Biochemist: The target is a prophage repressor, or possibly one domain of it, with this sequence: MAEVSKKLKAKEIGKRLNELRTLERLSQRAFGERIFLSQDQISLLEKGKRVLTERSINDICREFEVNEEWLRSGKGEIYKDCLADLEIDDDVKEITNKLYELEQEDRDAILKMIELLQKKNK

The starting design is a 69-residue minibinder: SRKMTRKELRQKLREEAIIISELVKEIKEIIKKAGGDLSDEDKKEIDEISDLLEEHMKIVILVASELNQ

Where does it sit?

Structural biologist: Binder helix 1 runs from an acidic patch on the target, E24, E63 and E65, along the loop containing C82 and L86, to V92. Helix 2 lies against the target's helical surface from Y100 to Q118. All structures and outcomes here are computed rather than measured, so real binding may differ.

Biochemist: Each trial alters the incumbent, the best binder so far. How would you characterise the outcome of Q69N?

Structural biologist: Predicted binding is about unchanged. The binder's terminal residue hydrogen bonds to target R25 through its backbone in both versions, which probably explains why shortening the side chain matters little. The starting design remains the incumbent.

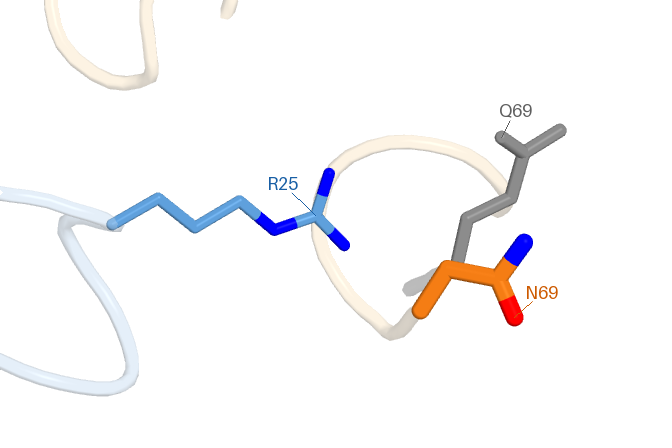
Q69N near target R25, with the old side chain in gray, the new one in orange and the target in blue. Dashes in these pictures mark polar contacts in a single prediction; the text follows the consensus of the predictions, so the two can differ.

Biochemist: How do R14N and E54S together affect the favourability of binding?

Structural biologist: It is predicted to fall sharply. Binder R14, on helix 1, forms a salt bridge with target E65, hydrogen bonds to the C82 backbone and rests against C82 and L86. Binder E54, on helix 2, touches target I114 and hydrogen bonds to Q118. The variant cannot be placed reliably, and this trial cannot divide the blame. Neither swap is kept.

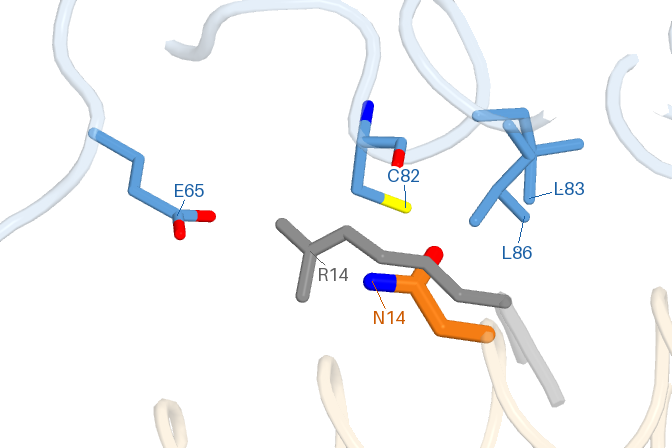
R14N with target E65, C82, L83 and L86.

Biochemist: What happens to binding with R14S alone?

Structural biologist: It is expected to drop steeply, so the incumbent stays. There is no dependable bound arrangement to inspect, but serine is uncharged and presumably too short to link target E65 with the C82 loop as arginine does.

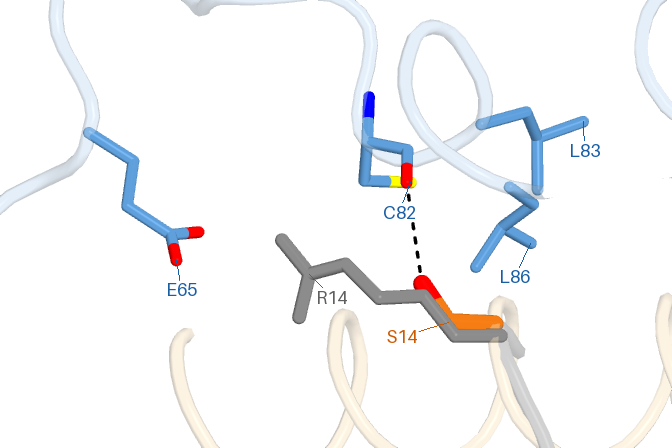
R14S with target E65, C82, L83 and L86.

Biochemist: Would E54L disrupt binding?

Structural biologist: No, it enhances predicted binding. Leucine gives up the hydrogen bond to target Q118 but still lies against I114 and Q118, and binder K58 now touches Q118 too. A nonpolar side chain plausibly suits the greasy I114 better than a carboxylate, which is costly to shield from water. E54L joins the incumbent.

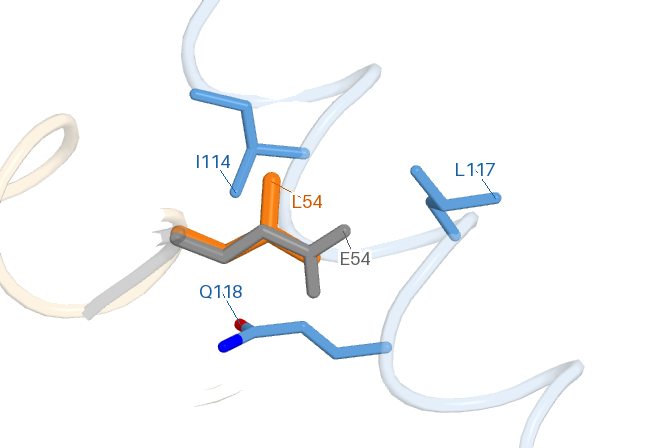
E54L with target I114, L117 and Q118.

Biochemist: Characterise the outcome of R14L.

Structural biologist: Modelled binding is severely impaired, and the swap is dropped. No trustworthy pose emerges. Leucine could in principle pack against target C82 and L86, but it offers neither the salt bridge to E65 nor the hydrogen bond to the loop, so hydrophobic contact alone seems insufficient.

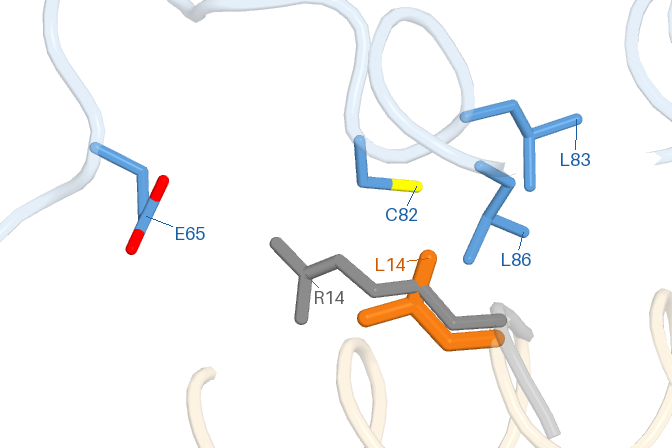
R14L with target E65, C82, L83 and L86.

Biochemist: How does N68Q affect the favourability of binding?

Structural biologist: It goes up in the prediction. Near the end of helix 2, binder N68 hydrogen bonds to the backbone of target Y100 and leans on R107. Glutamine keeps both contacts and adds packing against Y100, probably because its extra methylene gives the same amide more reach. Although binder V60 loses touch with target L99, N68Q is carried forward alongside E54L.

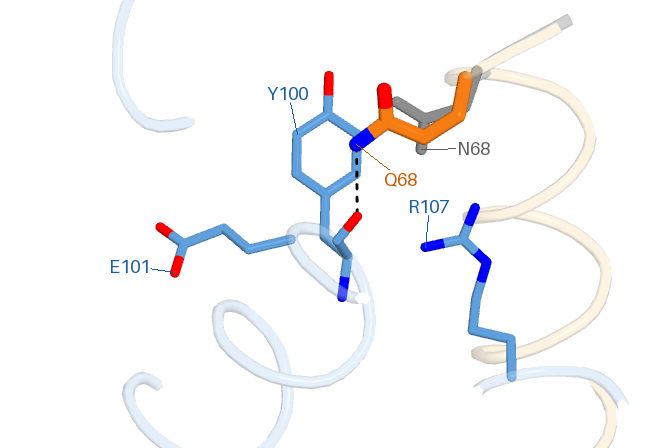
N68Q with target Y100, E101 and R107.

Biochemist: What happens in the I61R variant?

Structural biologist: Computed binding falls a long way, and the incumbent stands. Binder I61, on helix 2, nestles among target L99, R107, I110 and L111. With arginine, the binder's placement becomes uncertain. The likely trouble is a long, positive side chain entering a mostly hydrophobic patch already bordered by an arginine.

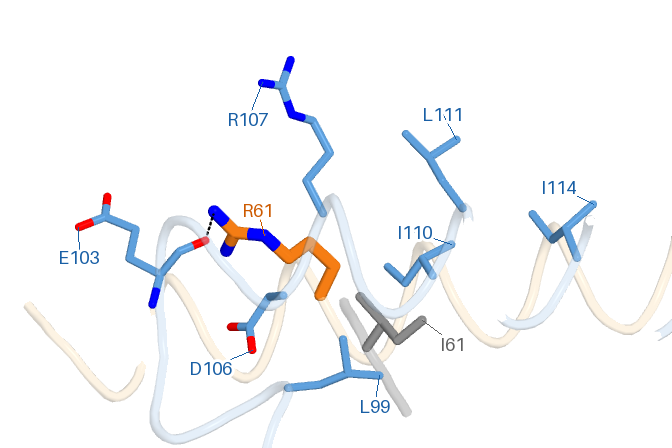
I61R with target residues including L99, R107, I110 and L111.

Biochemist: Would R14F disrupt binding?

Structural biologist: Yes, predicted binding is badly disrupted, so R14 stays. The variant yields no convincing complex. Phenylalanine supplies bulk, but its ring cannot replace arginine's polar bonds to target E65 and the C82 backbone, suggesting that size alone is not enough.

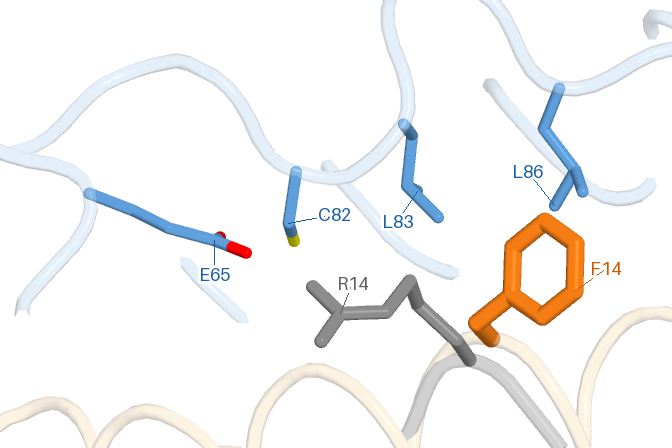
R14F with target E65, C82, L83 and L86.

Biochemist: How would you describe the outcome of I20V with K25I?

Structural biologist: Predicted binding improves. On helix 1, the smaller valine keeps isoleucine's contact with target V92, while I25 rests against target D89, where lysine had no steady partner. Nearby, binder S21 gains a hydrogen bond to the D89 backbone, binder V24 meets V92, and binder K28 gains a salt bridge with target D91. This stretch seems to settle more snugly, though neither swap can be credited alone. Both enter the incumbent.

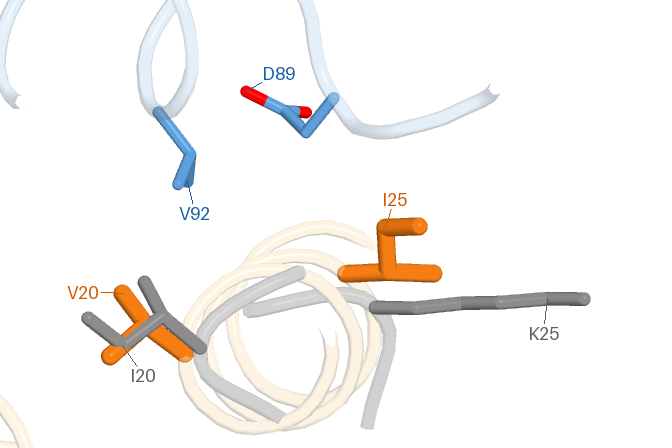
I20V and K25I with target D89 and V92.

Biochemist: What does S21G do to the favourability of binding?

Structural biologist: It is computed to drop greatly. Binder S21 fits against target I88 and V92 and hydrogen bonds to the D89 backbone, whereas glycine only grazes V92. The contacts of binder V24, I25 and K28 with target V92, D89 and D91, respectively, also disappear. Serine may seat this whole stretch, and glycine may also loosen the helix. S21 stays.

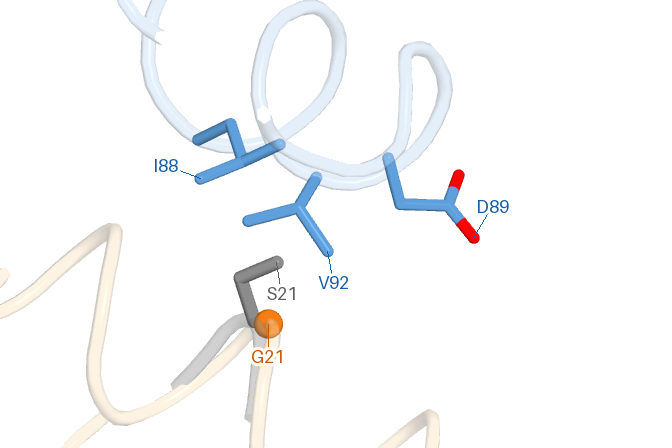
S21G with target I88, D89 and V92.

Biochemist: What happens to binding with R6L and R10K?

Structural biologist: It is expected to weaken greatly, so both are discarded. Binder R6 forms a salt bridge with target E24 and hydrogen bonds to Y79 and Y100; leucine merely touches E24. Binder R10 pairs with target E65 and bonds to the K80 backbone; lysine, despite its charge, just brushes target F64 and Y79. Binder R14 also trades target E65 for D85, and binder L13 loses target C82. The polar network appears to unravel, but either swap could be responsible.

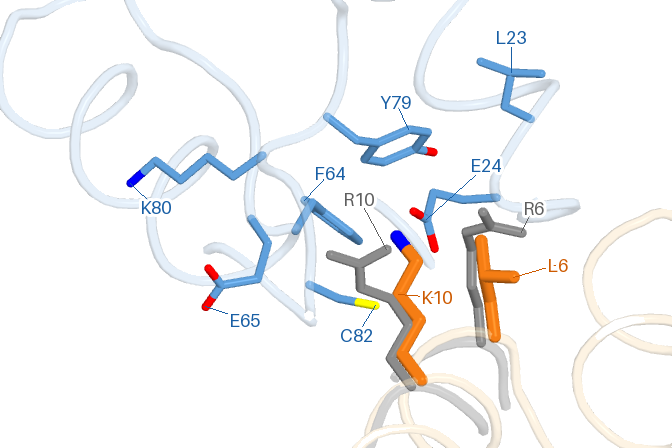
R6L and R10K with target residues including E24, E65, Y79 and K80.

Biochemist: Would R14G disrupt binding?

Structural biologist: Yes, severely in the prediction, and the incumbent holds. Glycine makes only glancing contact with target L83 and L86, losing the salt bridge to E65 and the hydrogen bond to C82. Binder I18 picks up target I88, apparently too little compensation.

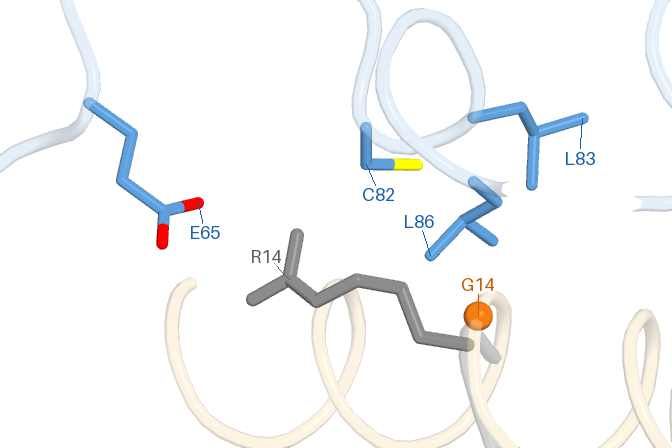
R14G with target E65, C82, L83 and L86.

Biochemist: Characterise the outcome of I25K with S50T.

Structural biologist: Modelled binding is impaired, and neither is kept. Restoring lysine removes the packing against target D89, while binder position 50, on helix 2, has no steady target contact either way. Binder I18 gains target I88, but binder V24 loses V92, and the salt bridges from binder R6 and K28 to target E24 and D91 break. That points toward I25 being useful, although S50T could contribute indirectly.

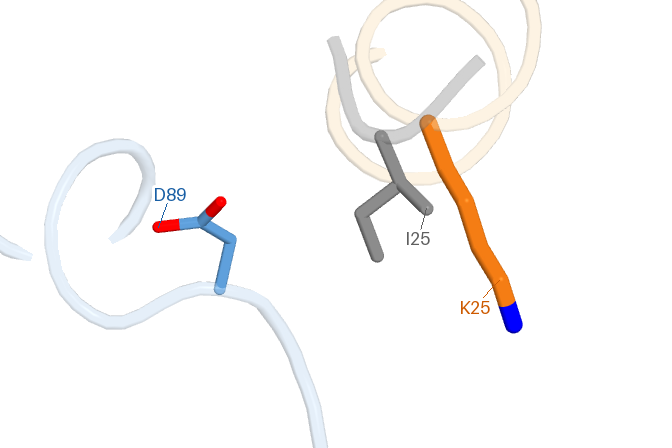
I25K with target D89.

Biochemist: How is the favourability of binding affected by V24I?

Structural biologist: It is predicted to go down. Both side chains touch target V92, but with isoleucine, the neighbouring binder I25 loses target D89. The extra carbon may crowd this part of helix 1. A backbone hydrogen bond appears between binder Q69 and target R25, seemingly without making up the loss. The incumbent keeps V24.

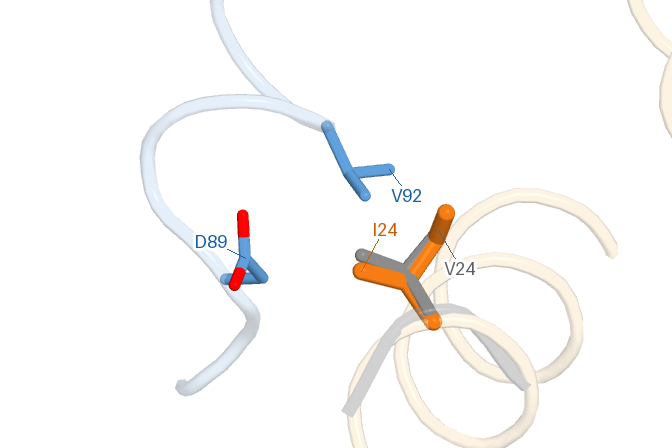
V24I with target D89 and V92.

Biochemist: What happens with R14E and A17R together?

Structural biologist: Predicted binding plunges, and both are rejected. The variant has no reliable pose. Glutamate would put a negative charge near target E65, while arginine may be too large where binder A17 just skims target L83, L86, I88 and V92. The new arginine does not rescue the loss of R14, but its own effect is not isolated.

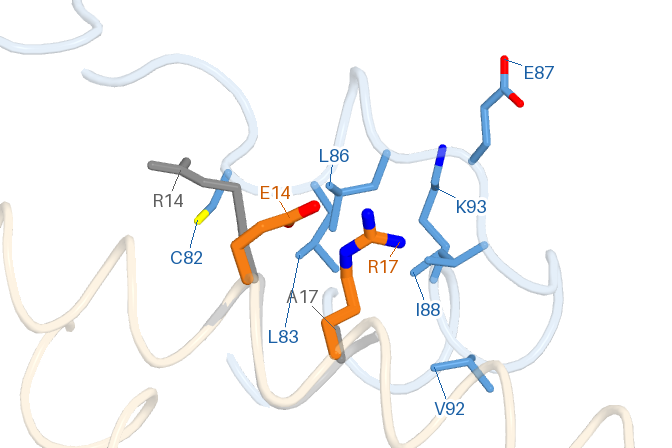
R14E and A17R laid onto the earlier design's pose, with target residues including C82, L83, L86, I88 and V92.

Biochemist: Would S65N disrupt binding?

Structural biologist: No, computed binding looks undisturbed. Binder S65, on helix 2, hydrogen bonds to target Q104 and R107. Asparagine bonds to R107 and D108 and rests against Q104, while binder I61 loses target L99. It looks like an even exchange, and the incumbent retains serine.

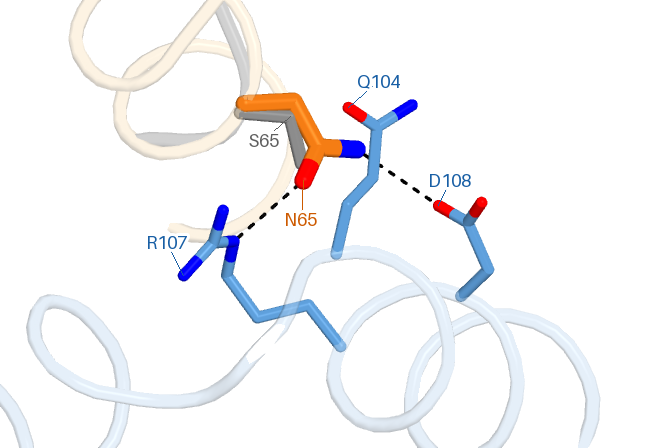
S65N with target Q104, R107 and D108.

Biochemist: How would you characterise I61Y with A64Y?

Structural biologist: Predicted binding is greatly impaired, so neither is adopted. Binder I61 fits among target L99, R107, I110 and L111, and binder A64 sits against Y100. With both tyrosines, no credible placement emerges. Two large rings a helical turn apart may overfill this face, though their effects cannot be separated.

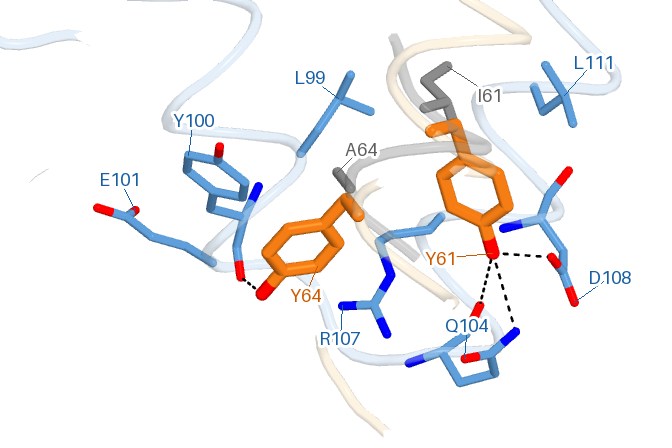
I61Y and A64Y with target residues including L99, Y100, R107 and L111.

Biochemist: How does E55D affect the favourability of binding?

Structural biologist: It is essentially unaffected in the prediction. The shorter acid on helix 2 still hydrogen bonds to target Q118, and the loss of binder K58's packing there seems to cost little. The incumbent keeps E55.

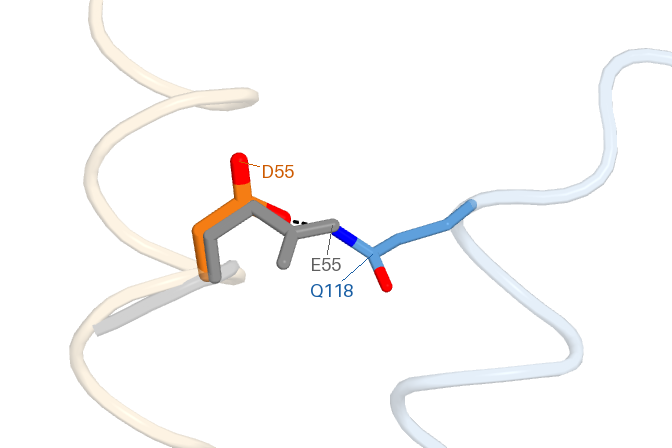
E55D with target Q118.

Biochemist: Which design comes out best overall?

Structural biologist: The one carrying I20V, K25I, E54L and N68Q. It is predicted to bind far better than the start, with a confidently modelled interface: SRKMTRKELRQKLREEAIIVSELVIEIKEIIKKAGGDLSDEDKKEIDEISDLLLEHMKIVILVASELQQ

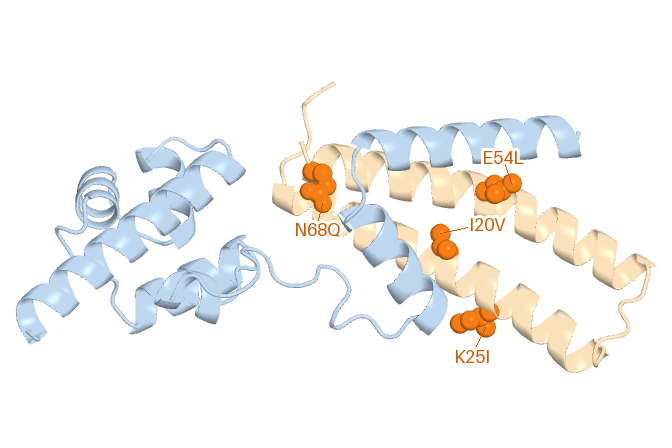
The final complex, with the target in pale blue, the binder in pale orange and side chains that differ from the start as orange spheres.

Biochemist: What does this target want from a binder?

Structural biologist: On helix 1, the predictions favour arginines that reach the target's acidic patch while hydrogen bonding to the adjoining loop. The case is clearest for binder R14, where small, aliphatic and aromatic replacements all fare much worse; R6 and R10 are supported only as a pair. Further along, they favour a close fit against target I88, D89 and V92: serine at binder position 21, valine at 24, and V20 together with I25.

On helix 2, they favour aliphatic side chains at binder positions 54 and 61, against target I114 and the patch around I110, and glutamine at 68 to bond to and pack against target Y100. Binder positions 55, 65 and 69 tolerate the similar polar residues tried. The predictions argue against replacing R14, stripping position 21 to glycine, enlarging V24, putting arginine at 61, or placing bulky aromatics at 61 and 64 together.